The target is the PTS system fructose-like EIIA component from Escherichia coli.

Target sequence: MAALTASCIDLNIQGNGAYSVLKQLATIALQNGFITDSHQFLQTLLLREKMHSTGFGSGVAVPHGKSACVKQPFVLFARKAQAIDWKASDGEDVNCWICLGVPQSGEEDQVKIIGTLCRKIIHKEFIHQLQQGDTDQVLALLNQTLSS

Starting minibinder: SLKKTLQKIAKIYEKILAIIRPIIKYLFLRAKKIQGQISDIEESPDPKSKKSQAQIKKLEKKRDPLLSKFQIVWAVQEFVVGLLQQTKAEIALQ

The two are predicted to dock like this:
Amino acid sequence: MAALTASCIDLNIQGNGAYSVLKQLATIALQNGFITDSHQFLQTLLLREKMHSTGFGSGVAVPHGKSACVKQPFVLFARKAQAIDWKASDGEDVNCWICLGVPQSGEEDQVKIIGTLCRKIIHKEFIHQLQQGDTDQVLALLNQTLSS
Amino acid sequence: SLKKTLQKIAKIYEKILAIIRPIIKYLFLRAKKIQGQISDIEESPDPKSKKSQAQIKKLEKKRDPLLSKFQIVWAVQEFVVGLLQQTKAEIALQ
């Protein structure tokens, strides 16, 4: 998985529902060249979210999808000023999204990355940096977290 | 018919996921609660004392298996989600 760059981060996304947020994440993935088809990736994210909410808690969700349109594993981050309902495990609204895409063969990478994130998301210091950091701070945090 | 059999199989996978959901929720929230207790000790007046460090280690021994189980059950969830999606795609072809 390549390191995140500033173009993988959007600290001021808009919209008030899951469709709007996931569409913006798919657009960011397309603009970065990570996927070949934003509609296909959006459908993957929607179908996965429908099975079971990816809202872990503390204002964070991890939308993810495995798709043939994904060239290599990637991570994106988006933040929104106003939190919205994501049916998160702790009942809190979500305003931070760590989006993960993997190729059709990337299930093992997906499981590893999710496991790494869940061990960090329980720490309030990690959440604070995601919630309050600027682009460079969030970028450094996520690259440190996701590097081997 | 094949379609009806596949629909029954899909329903079984949906029931498995419904059982898994509260388990994942419990594991994560319990681990998060324990981490909060560790953080409270780390922010106390004397976090490096032998007493505080022993308390932290005791809490870590409770937290770490919950995170390990969470990761395993999450992997099972993603496997079953894959099976359900595959089954639904086959139903659509019938």

All structures and binding outcomes here are computer predictions, not measurements.

The first candidate makes two replacements in the starting design, which is the reference until a candidate improves on it. In the binder's second helix, L67 rests against target R119 and I122, while Q71 touches target G115 and hydrogen-bonds to R119. Is the L67M and Q71W variant predicted to bind worse than the reference?

Result: Yes, worse. M67 shifts to target C118 and I122, and W71 lies along target V111, G115 and C118, bonding to the V111 backbone. Neither engages target R119, which may explain the loss.

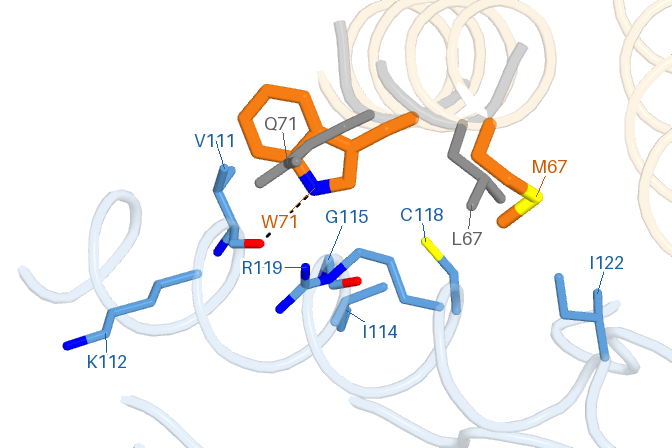
Q71W and L67M near target V111, G115, C118, R119 and I122, with old side chains gray, new ones orange and target residues blue. In every panel, a dashed line is a polar contact in that particular model; some don't hold up in repeat predictions, and the text doesn't count them.

In the binder's first helix, R21 hydrogen-bonds to target H52 and the M51 backbone, and L29 touches target S89 and D90. Do R21M and L29K hurt predicted binding?

Result: Yes, they hurt it. M21 meets target H52 without either hydrogen bond, and K29 bonds to the target's S89 backbone but leaves D90. The lost contacts may outweigh the new bond, though neither replacement can be blamed alone.

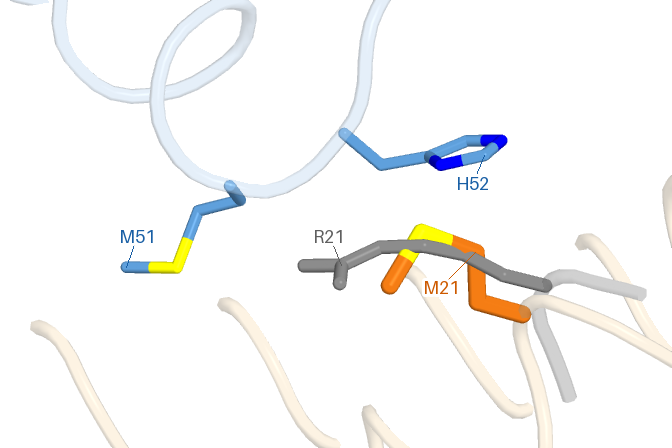
R21M beside target M51 and H52.

In the second helix, binder F70 contacts target F56 and C118, and binder W74 contacts target F56, H64 and I114. Do F70S and W74I weaken or strengthen predicted binding?

Result: Neither; it holds steady. S70 makes no lasting contact, while I74 reaches target C118. This pair of aromatic rings appears dispensable, although one replacement could be offsetting the other.

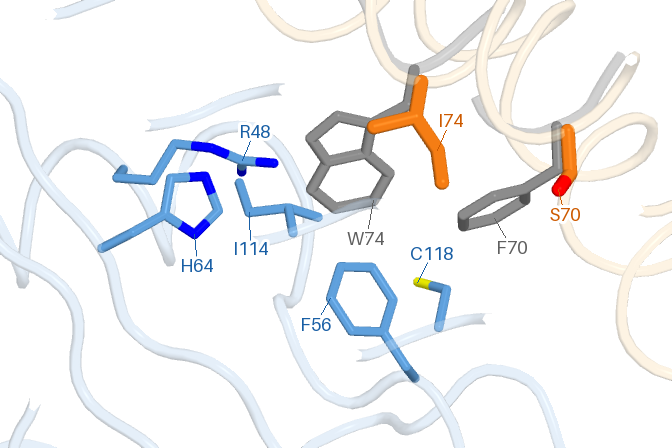
W74I and F70S near target F56, H64, I114 and C118.

Binder K32 forms a salt bridge with target D90, hydrogen-bonds to S58 and touches I122. Binder E78 pairs with target R48 and hydrogen-bonds to H64. Are K32Y and E78H likely to harm binding?

Result: Yes, predicted binding is far worse. Y32 keeps only target I122, and H78 turns to target E107 and Q110. Removing a charged anchor from each helix probably accounts for the large drop.

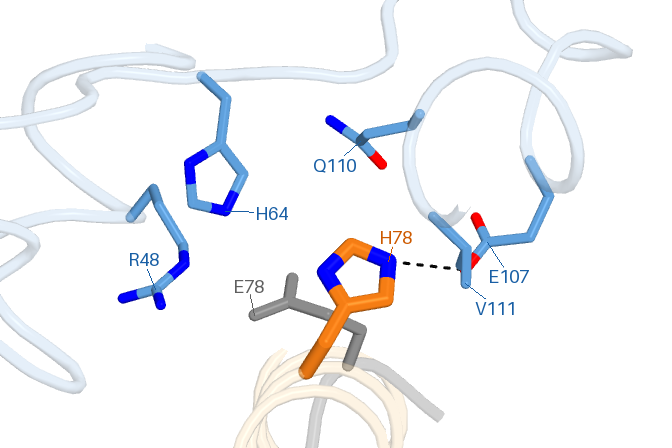
E78H among target R48, H64, E107 and Q110.

R21H replaces the binder arginine that bonds to target M51 and H52. Is this candidate predicted to bind worse than the reference?

Result: No, they are comparable. H21 still bonds to the target's M51 backbone and leans on H52, so it seems to preserve enough of the arginine's role.

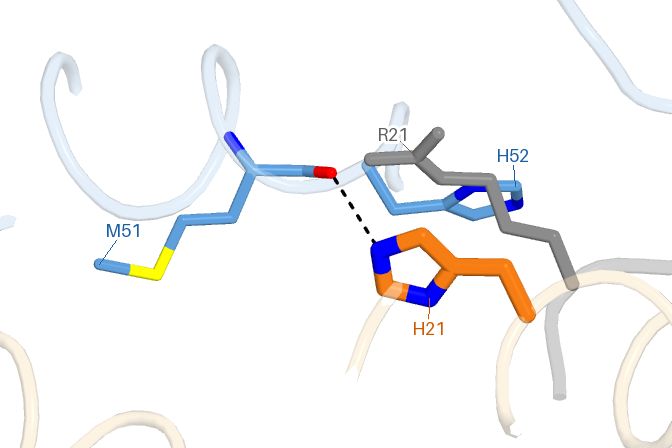
R21H beside target M51 and H52.

Binder F70 sits against target F56 and C118, and its neighbour Q71 hydrogen-bonds to target R119. Do F70M and Q71D hurt predicted binding?

Result: No, they help slightly, and this candidate becomes the reference. M70 retains target F56, while D71 forms a salt bridge with target R119. Charge pairing plausibly suits that arginine better than a neutral hydrogen bond, but the two replacements' effects cannot be separated.

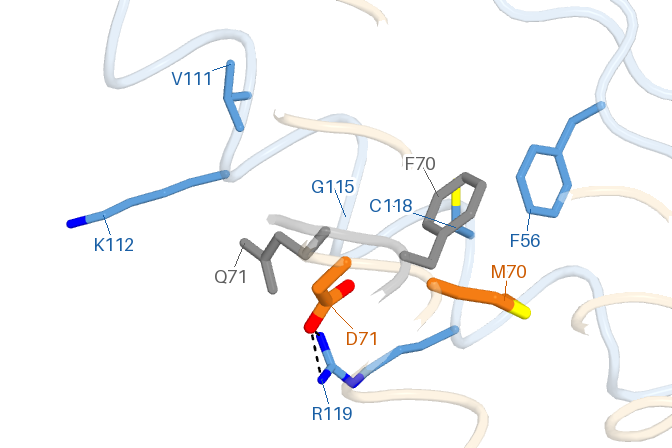
Q71D and F70M near target F56, C118 and R119.

Binder F28 nestles among target F56, G57, D90, I121 and I122, and binder Q85 touches target M51. Do F28H and Q85I weaken or strengthen predicted binding?

Result: Neither; it stays level. H28 keeps target I121 and bonds to S58, while I85 covers target L47 and M51. These additions may compensate for the reduced packing at position 28.

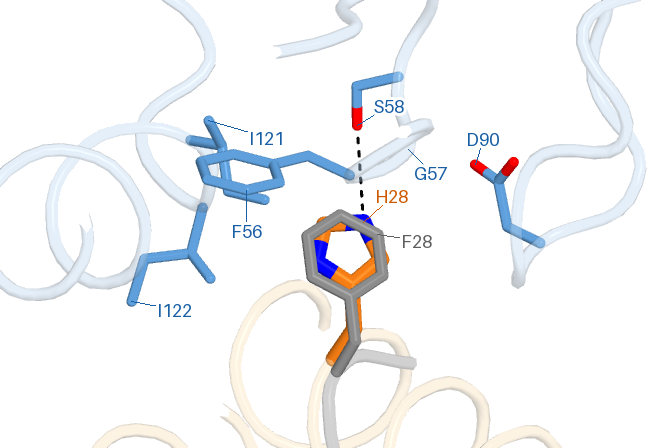
F28H among target F56, S58, I121 and I122.

Binder R21 now hydrogen-bonds to target H52, and binder A75 only grazes target V111. Are R21N and A75L likely to harm binding?

Result: No, they are predicted to be neutral. N21 touches target H52 without the bond, and L75 rests on target V111. A small nonpolar gain may balance a small polar loss.

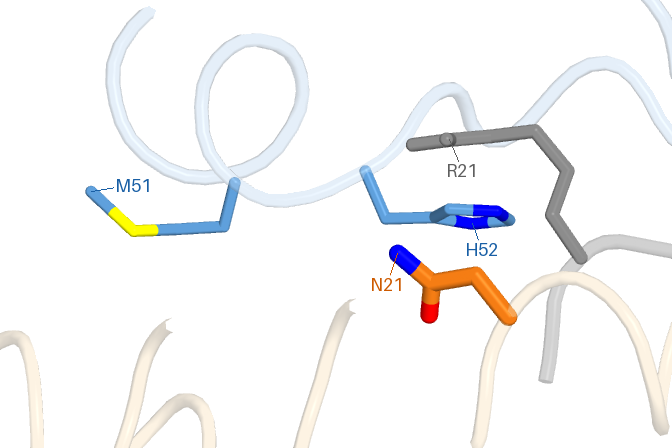
R21N beside target M51 and H52.

Binder K25, in the first helix, touches S89 in a target loop. Is the K25R variant predicted to bind worse than the reference?

Result: No, the two are comparable. R25 keeps the charge and the contact, adding a hydrogen bond to the target's S89 backbone. Such a bond may be worth little where water can supply an alternative.

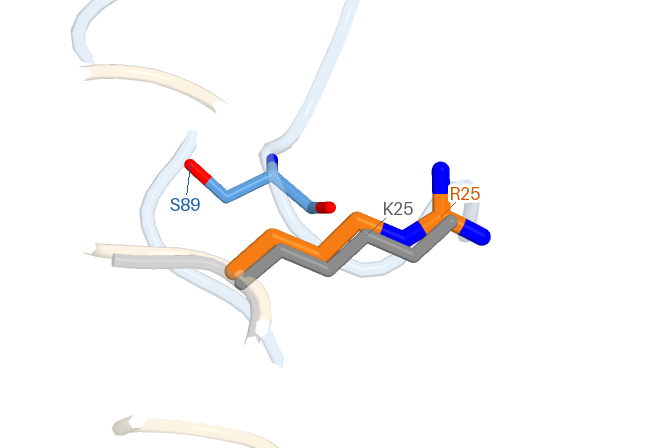
K25R beside target S89.

Binder E78 holds target R48 and H64, and binder L84 lies against target M51. Do E78Y and L84M hurt predicted binding?

Result: Yes, it suffers. M84 keeps target M51, but Y78 moves to target E107, Q110 and V111. As with histidine there, losing the salt bridge and hydrogen bond of E78 is the likeliest cause, though the change again comes in a pair.

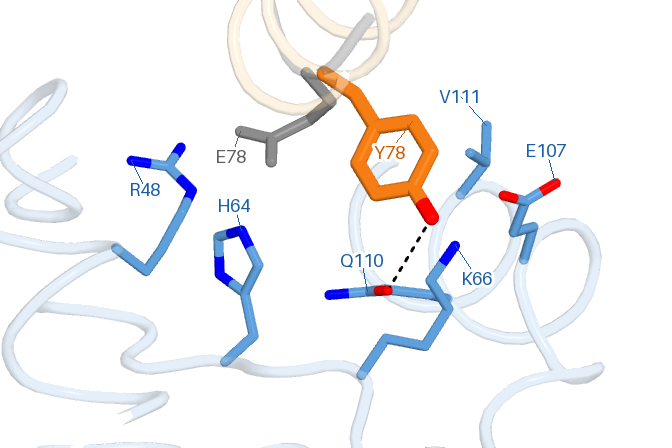
E78Y among target R48, H64, E107, Q110 and V111.

Binder D40 just brushes target K124, and binder Q77 lies against target H52 and hydrogen-bonds to it. Do D40E and Q77N weaken or strengthen predicted binding?

Result: Neither; it is steady. E40 finds no stable partner, and N77 keeps the bond to target H52. Both replacements conserve the side chain's chemistry, which probably explains the indifference.

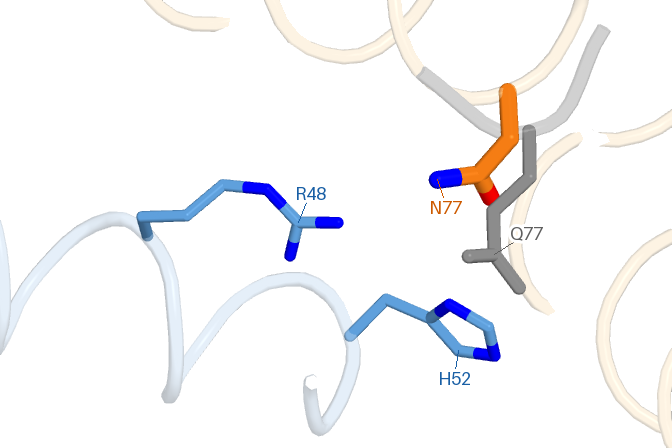
Q77N near target R48 and H52.

Binder F28 fills the space between target F56, G57, D90, I121 and I122, whereas binder E42 has no consistent contact. Are F28Y and E42R likely to harm binding?

Result: No, the expected effect is neutral. Y28 preserves the ring's contacts and adds hydrogen bonds to target S58, while R42 remains unengaged. The new bonds may only repay the cost of stripping water from the hydroxyl.

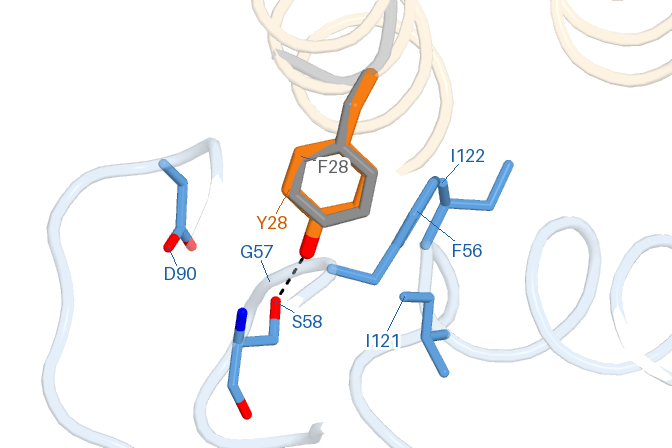
F28Y among target F56, G57, S58, D90, I121 and I122.

Two turns along the helix from F28 and its pocket, binder Q35 touches target I122 and bonds to H123. Is the F28D and Q35K variant predicted to bind worse than the reference?

Result: Yes, far worse. The binder cannot be placed reliably on the target, so no new contacts can be read. A plausible cause is swapping a ring for a short, negative side chain near nonpolar residues and target D90, although Q35K may contribute.

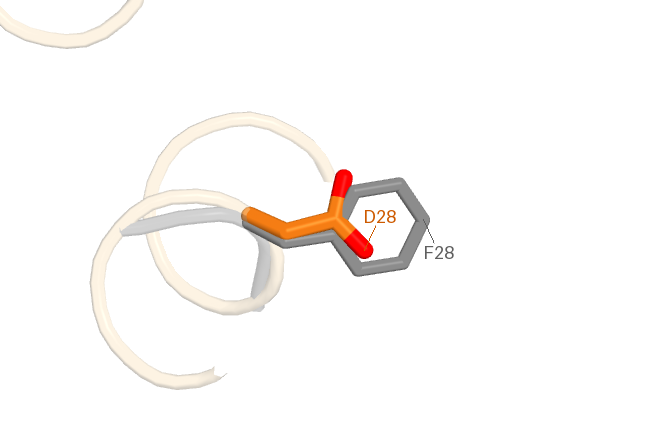
F28D, with the old binder laid onto the new pose and no target residue close enough to draw.

Binder K25 touches target S89, and binder K88, late in the second helix, touches target M51. Do K25T and K88M hurt predicted binding?

Result: No, it is essentially unchanged. T25 still meets target S89, and M88 shifts to target L47. Neither lysine forms a salt bridge with the target in the reference, so their charges probably matter little.

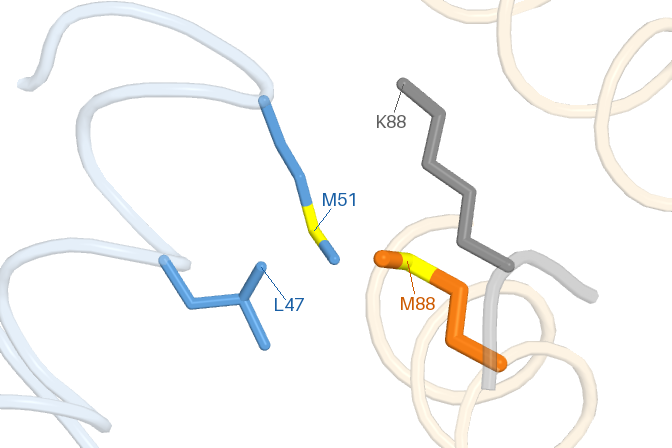
K88M near target L47 and M51.

Binder I24 scarcely reaches target F56 and S89, and binder S68 is at the edge of contact with target R119. Do I24Y and S68D weaken or strengthen predicted binding?

Result: They strengthen it, and both join F70M and Q71D in the new reference. Y24 presses against target F56 and S89 and bonds to the F56 backbone. D68 forms a salt bridge with target R119, alongside binder D71. Each turns a marginal contact into a definite one, and either or both could supply the gain.

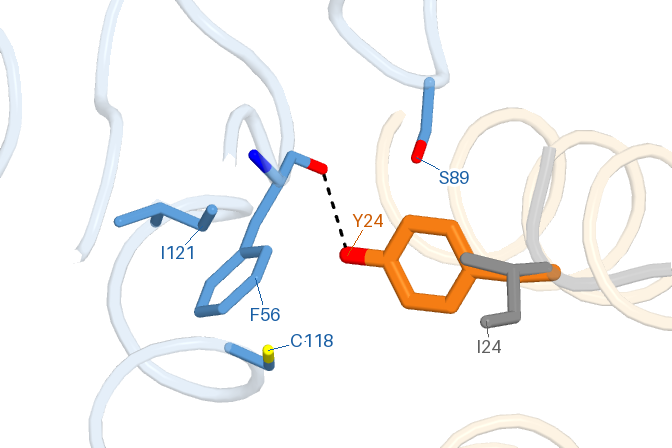
I24Y among target F56, S89, C118 and I121.

Binder Q77 still rests on target H52 and hydrogen-bonds to it. Is Q77S likely to harm binding?

Result: No, it is predicted to be neutral. The shorter S77 hardly reaches target H52, which now meets binder I20. The glutamine's bond apparently adds little, or the new contact makes up for it.

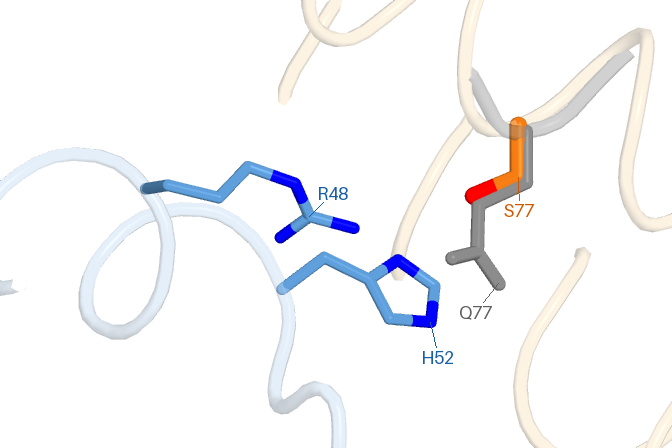
Q77S near target R48 and H52.

In this reference, binder R21 bonds to the backbone of target K87 and A88, and binder Q85 touches target M51. Is the R21K and Q85M variant predicted to bind worse?

Result: No, it is comparable. K21 leaves those bonds for contact with target H52, while M85 spreads over target L47, R48 and M51. Broader packing may offset the lost bonds.

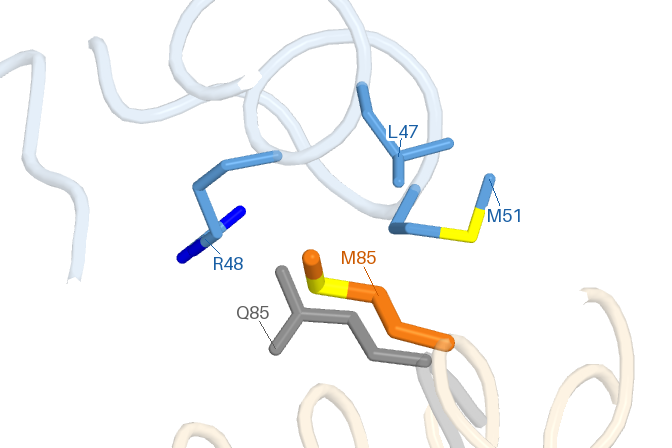
Q85M beside target L47, R48 and M51.

Binder W74 lies against target F56 and I114. Does W74I hurt predicted binding?

Result: No, it helps, and it is carried into the reference. I74 contacts target I114 and C118, where a compact, branched side chain may fit the helix better than a bulky ring. The same replacement is neutral when paired with F70S in the starting design, so that serine may mask the benefit, or the benefit may depend on the replacements adopted since.

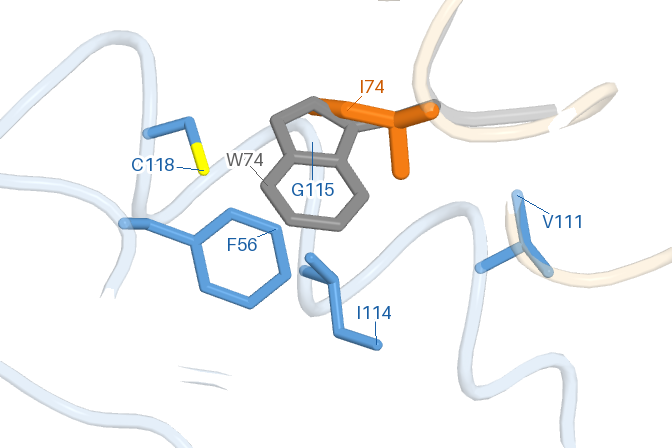
W74I near target F56, I114 and C118.

Binder V81 rests against target R48 and M51. Does V81D weaken or strengthen predicted binding?

Result: Neither; it holds steady, and the reference stays. D81 forms a salt bridge with target R48 and bonds to H52, but binder Q77 loses its own bond to that histidine. The polar gains may simply cancel this loss and that of the valine's packing.

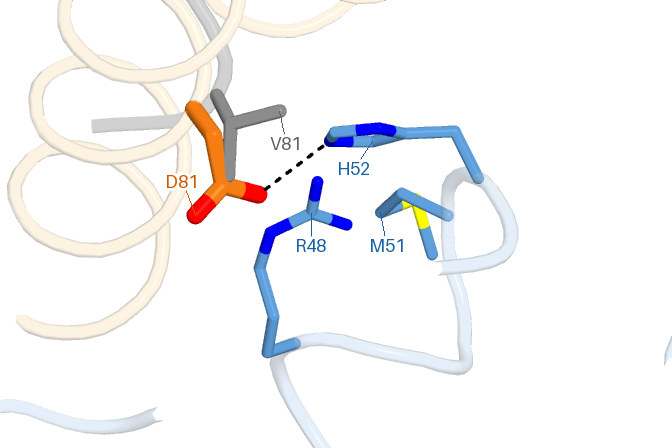
V81D beside target R48, M51 and H52.

The best design carries I24Y, S68D, F70M, Q71D and W74I. It is predicted to bind far better than the start, and its interface is modelled with confidence.

Final sequence: SLKKTLQKIAKIYEKILAIIRPIYKYLFLRAKKIQGQISDIEESPDPKSKKSQAQIKKLEKKRDPLLDKMDIVIAVQEFVVGLLQQTKAEIALQ

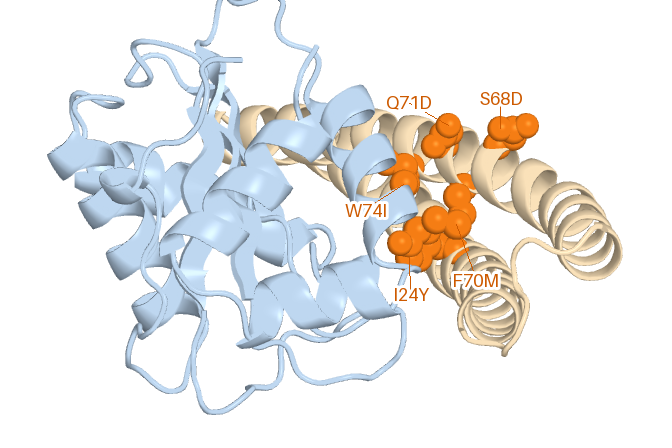
The whole final complex, with the target pale blue, the binder pale orange and side chains that differ from the start shown as orange spheres.

On the binder's first helix, the predictions favor rings at positions 24 and 28. Tyrosine at 24 reaches target F56 and its backbone, while phenylalanine at 28 sits against target I121 and I122. Candidates with tyrosine or histidine at 28 hold level. Binder K32 adds polar links to target S58 and a nearby acidic residue, D90 or E92.

On the second helix, they favor acidic side chains facing the target's arginines: binder D68 and D71 for target R119, and binder E78 for target R48, with a hydrogen bond to H64. Between these sites, binder M70 and I74 offer moderately sized nonpolar side chains to target I114 and C118. Of the adopted replacements, only W74I shows its benefit in isolation.

Binder positions 25, 77, 81, 85 and 88 tolerate the replacements tried, and extra bonds there bring no clear predicted gain. Position 21 accepts several polar residues. The changes to avoid, all inferred from paired replacements, are aspartate at 28, loss of the charges at 32 and 78, tryptophan at 71, and methionine at 21 together with lysine at 29.